# Designing a nanobody against a 2'-5' RNA ligase

The target is the 2'-5' RNA ligase from Candidatus Shapirobacteria.

Target sequence: MKNLGYVEAKIDEFSIKTFHRLILKICHKNDFYKSDVIDYINGDVTNKLHLTLFYGCNVTGVKLKQLKNYVRNIKLSKLNLGRLFLIPGYKNLYQVLCVEVIDGNNELKNISDDISNFGYDQSVVHDKFTPHLTLAYVNSNYKVPSDIQSPKSVKVKAINYFCE

Starting nanobody, numbered sequentially along the chain: QVQLQESGGGLVQSGGSLRLSCAASRNISDLLEMGWYRQAPGNQRELVASILSTGDKDYVDSVKGRFTISRDIAENTVYLQMNSLNPEDTAVYYCKGVYIRGVYVRIYWGKGTQVTVSS

In silico complex, binder last:
Amino acid sequence: MKNLGYVEAKIDEFSIKTFHRLILKICHKNDFYKSDVIDYINGDVTNKLHLTLFYGCNVTGVKLKQLKNYVRNIKLSKLNLGRLFLIPGYKNLYQVLCVEVIDGNNELKNISDDISNFGYDQSVVHDKFTPHLTLAYVNSNYKVPSDIQSPKSVKVKAINYFCE
Amino acid sequence: QVQLQESGGGLVQSGGSLRLSCAASRNISDLLEMGWYRQAPGNQRELVASILSTGDKDYVDSVKGRFTISRDIAENTVYLQMNSLNPEDTAVYYCKGVYIRGVYVRIYWGKGTQVTVSS
């Protein structure tokens, strides 16, 4: 019952390949961080490229059916991208190399808020909504190279609700 | 889901020892950090000791040399060995677990176990 749900927009496979090549260009083997404990914190993760719209759903029964219907009706086909940036990992053990997803009209923020209103678990620490695509986990001393050209948009392949 | 079960609290005389245990439930995926906090009446909850998955430990100054945090990786259990206890150590001791998923942090607390040190 306490398995948490999340909603993700999966990214098209052409963009996945493009970002994989980018990561190989801007990261050396020794730049990657690989956790001994947390399996998914494991270097280059472009093969799982996605936008998380909300993490931490705690919803069952009728509300879960309503949430799934809401998710099926989300209309996102394209995401506009900004710069590469780094999100510090927990206690600076690593950094998360990301590309910004531009949300100038708050469309993604509103979708995220709608999802959260179906119910969420208090154990999840939610900070400022910062839509992004995670490209890699990198060491805490890694710095994004200057003058990097990256894709300016991606296509959304699917939007799904998952439970852990 | 992650659930934290504390044990080992109780009443002990000054100069005595206690060992606290905190077991994470089966089927947790990963805990990046586990630790002990305590709260005496009228005070804020304060860090006592913590251990990262890397093995790195941290202690509040007032317990250094007296308390030892340890982890049994196979049992996914964290211990707090408390030696040379004094009345100022009297508090409710809470286990904390930190789980990371991507950029998200999940924080779990146990219900607490009372430690009372009599003079």

All structures and binding effects described here are computed, and none has been measured.

## The CDR3 loop

The first design makes two changes in the binder's CDR3, R101H and Y104F. Predicted affinity increases, and both are carried forward. His101 lies against the target's Tyr6 and Tyr55 as the arginine did, but gives up the hydrogen bond to Tyr6, the contacts with Tyr40 and the salt bridge to Glu164. Phe104 keeps the target's Thr52 and Tyr55 and loses Val124. Compact rings may suit this tyrosine-rich surface, though the lost contacts don't explain the gain, and neither change can be credited alone.

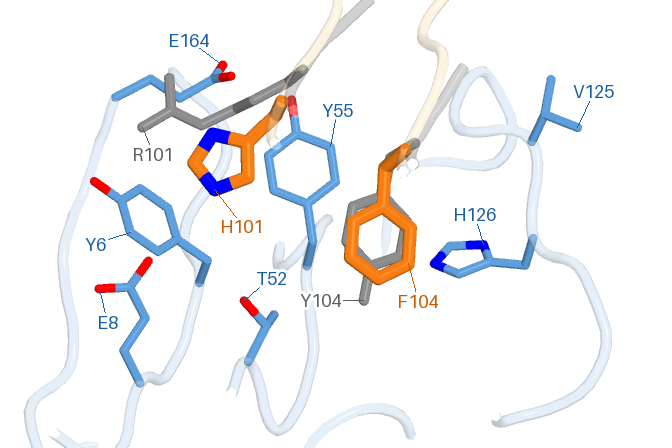
R101H and Y104F, with old side chains in gray, new ones in orange and target residues, including Tyr6, Thr52 and Tyr55, in blue. Each close-up shows one of several predicted models, with close polar atoms joined by dashes; only those that persist from model to model count as bonds in the text.

Next, G102I replaces a CDR3 glycine with isoleucine. Predicted affinity decreases sharply, so the glycine stays. Gly102 makes a backbone hydrogen bond to the target's Tyr137, whereas the isoleucine version cannot be placed on the target with confidence. A branched, oily side chain may be a poor match for the polar groups nearby.

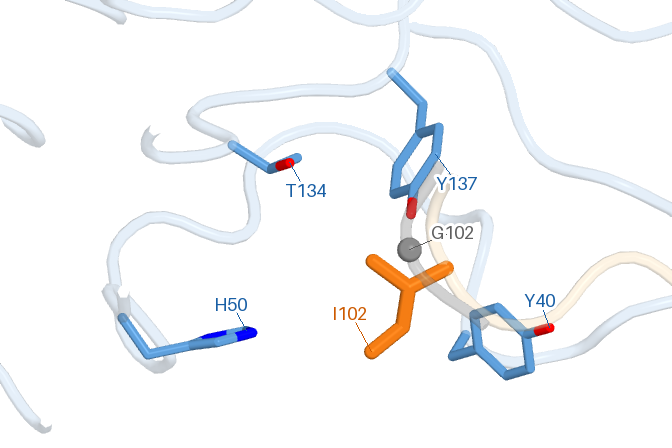
G102I beside the target's Tyr40, His50, Thr134 and Tyr137.

Pairing V103F with R106N, both in CDR3, brings a large decrease in predicted affinity, and neither is kept. In the best design so far, Val103 rests on the target's Val96 and His132, while Arg106 forms salt bridges with its Asp121 and Glu164. The variant has no reliable bound structure. Crowding by the phenylalanine, loss of the positive charge or both could be responsible.

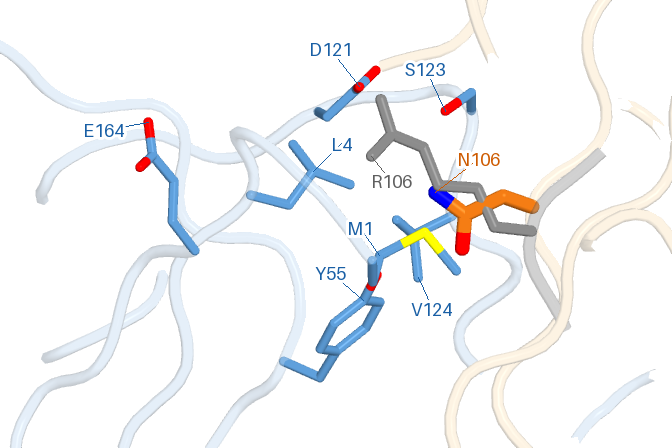
R106N with the target's Leu4, Asp121, Ser123, Val124 and Glu164.

## CDR1 and CDR2 around the target's Leu93

E33I swaps a CDR1 acid for a hydrophobic residue. Predicted affinity decreases steeply, and the change is dropped. The binder's Glu33 hydrogen-bonds to the target's Tyr90 and pairs with the charge of Lys91. Isoleucine touches Tyr90 and Leu93 but can make neither polar interaction, and the binder's Arg106 also loses its hydrogen bond to the target's Ser123. Nonpolar contact appears to be a poor substitute for a carboxylate here.

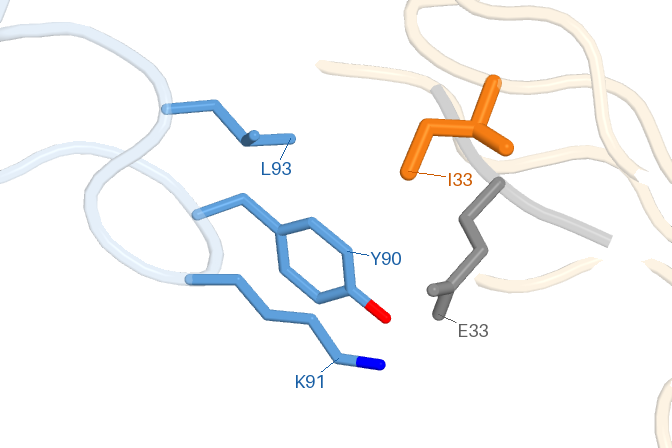
E33I next to the target's Tyr90, Lys91 and Leu93.

With L52T in CDR2, predicted affinity decreases, so leucine remains. The binder's Leu52 leans on the target's Leu93, while the shorter, more polar threonine finds no lasting partner. Its neighbor Ser53 picks up the target's Val37, apparently too little to replace the meeting of two leucines.

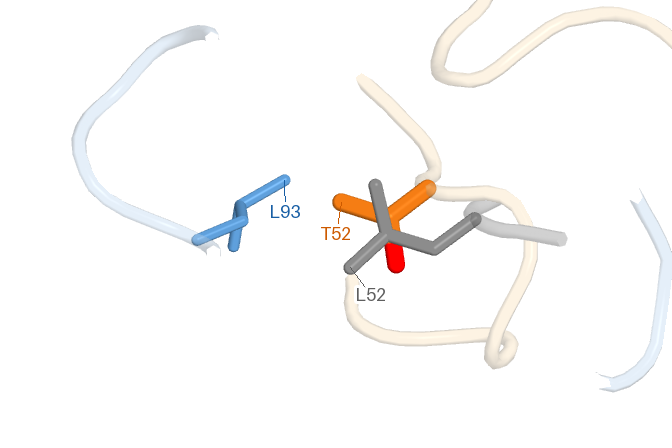
L52T opposite the target's Leu93.

## CDR3 near the target's Tyr55 and Tyr40

F104L trades a CDR3 aromatic ring for an aliphatic side chain. The decrease in predicted affinity is large, and Phe104 is retained. The ring sits against the target's Thr52 and Tyr55, and with leucine no trustworthy binding arrangement emerges. Since both tyrosine and phenylalanine fit here, the site probably needs a broad, flat ring more than hydrophobicity alone.

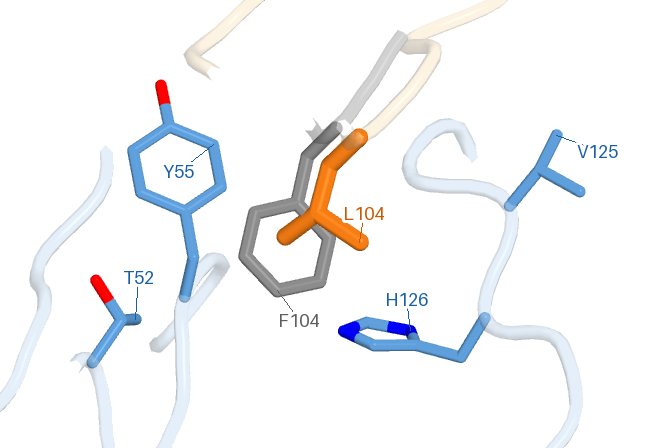
F104L with the target's Thr52, Tyr55, Val125 and His126.

Also in CDR3, I100L moves the branch point of a side chain without changing its size. Predicted affinity decreases, and isoleucine stays. Both residues make a backbone hydrogen bond to the target's Tyr40, and the variant even gains contacts from the binder's Val105 and Ile107. The contacts don't account for this result.

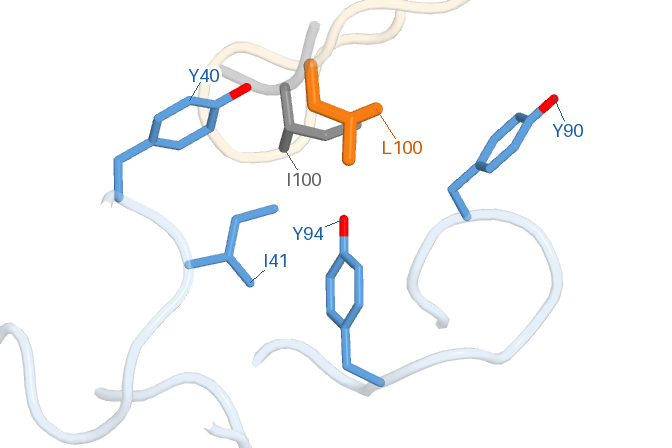
I100L among the target's Tyr40, Ile41, Tyr90 and Tyr94.

## CDR1 and the flanks of CDR3

The next design changes adjacent CDR1 residues with L32Y and E33P. Predicted affinity decreases greatly, and both are discarded. The binder's Leu32 normally nestles against the target's Tyr90 and Leu93, with Glu33 engaging Tyr90 and Lys91, but the variant's position on the target is uncertain. Proline removes the acid and constrains the backbone, while tyrosine adds a rigid ring. Either could disturb this patch.

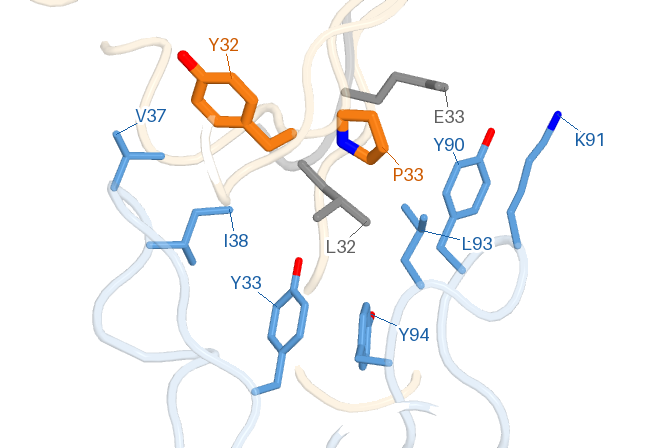
L32Y and E33P near the target's Ile38, Tyr90, Lys91 and Leu93.

R26L and L32R in CDR1 come together with I107T in CDR3. Predicted affinity is about the same, and none is adopted. Arg32 gives up the target's Leu93 but keeps Tyr90, adding a hydrogen bond to its Tyr33 and salt bridges to Asp36 and Asp39. Leu26 meets the target's Met1, where the arginine only grazed Glu164. Thr107 turns a faint contact with the target's Ser123 into a backbone hydrogen bond. The new polar interactions may only repay the cost of taking those groups out of water.

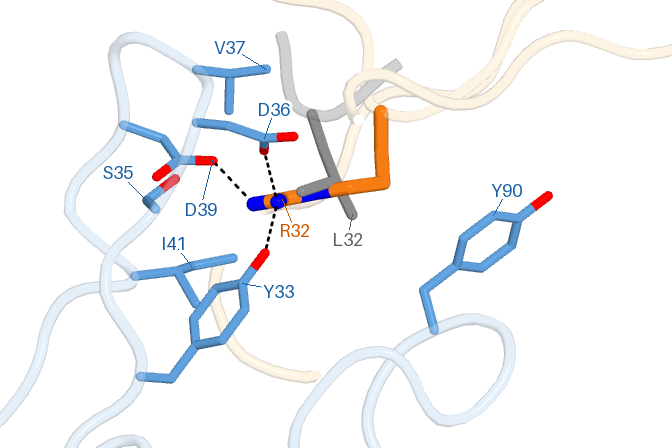
L32R with the target's Tyr33, Asp36, Asp39 and Tyr90.

K96M, at the base of CDR3, leaves predicted affinity essentially unchanged and is not kept. The lysine only brushes the target's Tyr90, and methionine makes no persistent contact. Some packing appears elsewhere, but this position seems to contribute little.

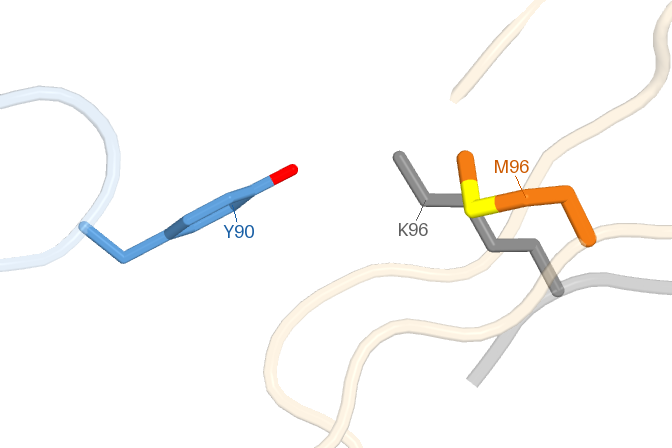
K96M and the target's Tyr90.

At the other end of CDR3 comes Y108N. Predicted affinity holds roughly steady, so the best design so far stands. Tyr108 has only a glancing contact with the target's Glu164. Asn108 settles against the target's Met1, as do the binder's Tyr99 and Arg106. Chain ends are often mobile, which may be why touching Met1 earns so little.

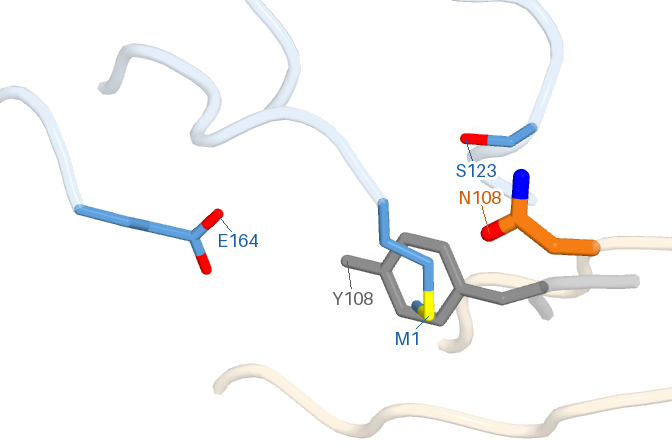
Y108N near the target's Met1, Ser123 and Glu164.

One design spans all three loops, with L32H in CDR1, T54I in CDR2 and Y99T in CDR3. Predicted affinity decreases by a wide margin, and the set is rejected. Beforehand, Thr54 just skims the target's Tyr33 and Asp36, and Tyr99 its Tyr40, Tyr55 and Glu164. Afterward there is no dependable model of the complex. Disrupting Leu32's packing with the target's Tyr90 and Leu93 is one possible cause, but the three changes cannot be separated.

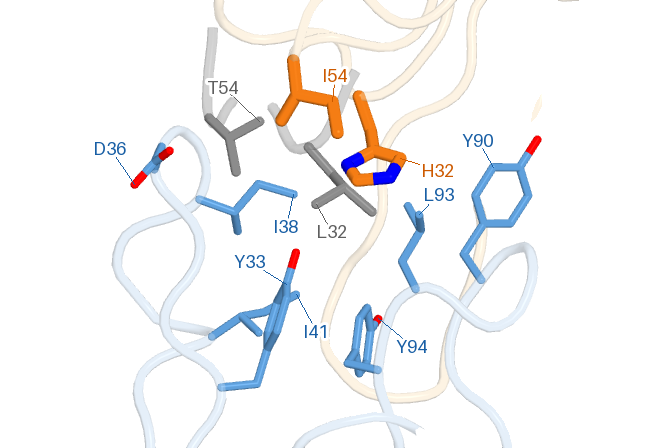
L32H and T54I with the target's Tyr33, Asp36, Tyr90 and Leu93.

L32I changes that CDR1 position alone. Predicted affinity increases, making this the best design so far. Ile32 preserves the packing with the target's Tyr90 and Leu93 and also reaches Ile38. In CDR3, Val105 gains contact with the target's Val125, and Arg106 and Ile107 with its Ser123. Isoleucine's shape may fit the hydrophobic patch better and help seat the rest of the binder.

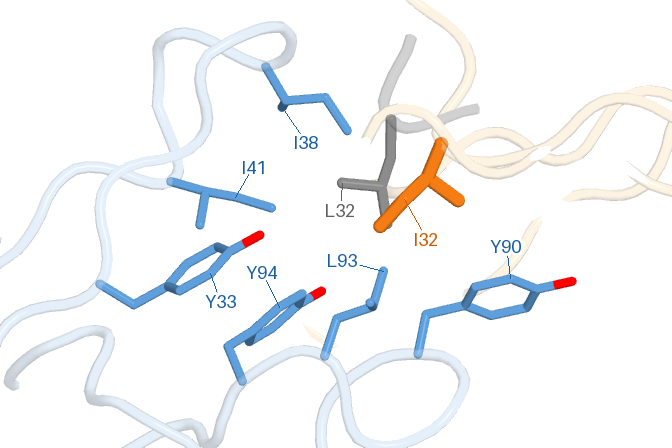
L32I among the target's Ile38, Tyr90, Leu93 and Tyr94.

## Charged positions in CDR3 and CDR1

With R106H in CDR3, predicted affinity decreases, and arginine is retained. Histidine still touches the target's Leu4 and Val124 and adds Tyr55, but loses the salt bridges to Asp121 and Glu164 and the hydrogen bonds to Ser123 and the Lys2 backbone. The binder's Tyr99 and His101 also lose hydrogen bonds to Glu164. Shorter and mostly neutral, histidine seems unable to stand in for arginine between these acids.

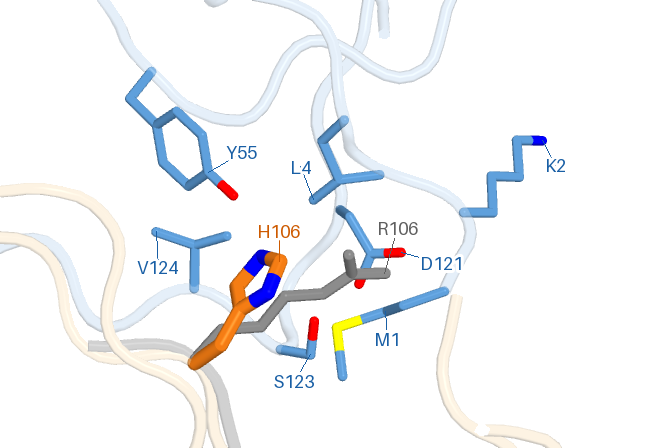
R106H with the target's Lys2, Leu4, Tyr55, Asp121 and Ser123.

D30I replaces a CDR1 aspartate with isoleucine. The result is an increase in predicted affinity, and the change is carried forward. Old and new residues alike make only marginal contact with the target's Ile38, and the binder's Ile32 loses its own contact there. Removing a charge beside a hydrophobic residue might help, but the contacts offer no clear explanation.

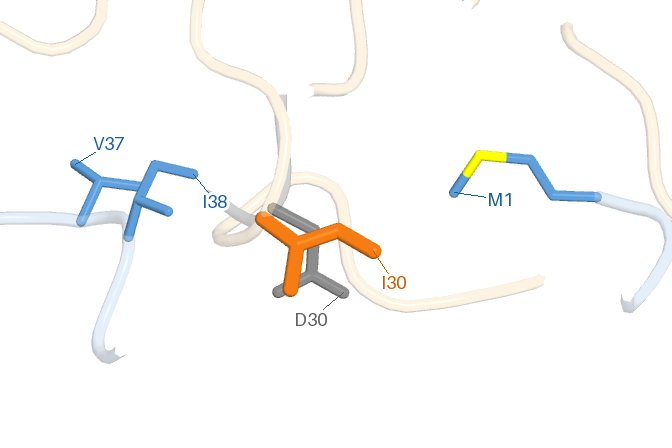
D30I near the target's Met1, Val37 and Ile38.

E33D in CDR1 is combined with Y99K and G102D in CDR3. Predicted affinity increases, and all three are kept. Asp33 maintains the hydrogen bond to the target's Tyr90 and the salt bridge to Lys91. Lys99 forms a salt bridge with the target's Glu164, which tyrosine hardly reached, although His101 loses its hydrogen bond to that acid. Asp102 hydrogen-bonds to the target's Thr134, whereas the glycine by now only grazes Tyr137. Both new polar pairings plausibly help, but their shares are unknown.

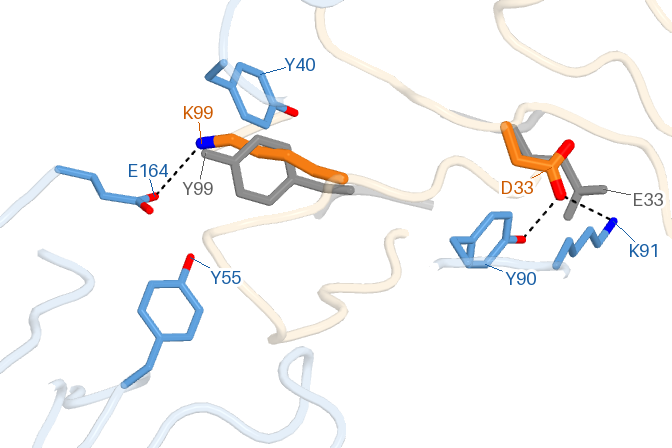
E33D and Y99K with the target's Tyr90, Lys91 and Glu164.

## The whole interface

That last design is the best overall, with predicted affinity far above that of the starting nanobody. It carries D30I, L32I, E33D, Y99K, R101H, G102D and Y104F.

Final sequence: QVQLQESGGGLVQSGGSLRLSCAASRNISILIDMGWYRQAPGNQRELVASILSTGDKDYVDSVKGRFTISRDIAENTVYLQMNSLNPEDTAVYYCKGVKIHDVFVRIYWGKGTQVTVSS

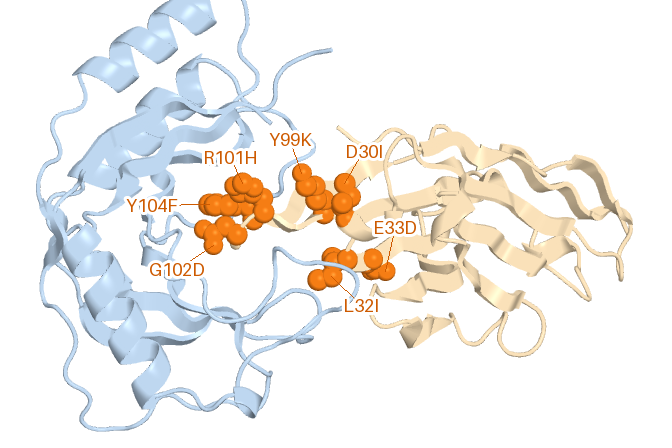
The final complex, with the target in pale blue, the binder in pale orange and side chains that differ from the start as orange spheres.

## What this target wants from a binder

Around the target's Tyr90, Lys91 and Leu93, the predictions favor hydrophobic packing next to a negative charge. On the binder, that means isoleucine at 32, leucine at 52 and an acid at 33, where both glutamate and aspartate reach Lys91. Isoleucine is also preferred to aspartate at 30 and to leucine at 100, for less evident reasons.

Along the target's strands, the favored CDR3 places His101 against Tyr6 and Tyr55, Val103 against Val96 and His132, and an aromatic ring at 104 against Thr52 and Tyr55. Position 102 accommodates glycine or a small, polar aspartate. The target's Asp121 and Glu164 are best met by long, positive side chains: Arg106 reaches both, and Lys99 joins it at Glu164. The binder's Val105 and Ile107 add backbone hydrogen bonds to the target's Val125 and Ser123.

The predictions argue against removing the charge at binder positions 33 or 106, losing the ring at 104, shortening Leu52 to threonine or putting isoleucine at 102. They show little return from the changes tried at 96 and 108, or from extra contacts with the target's N-terminus.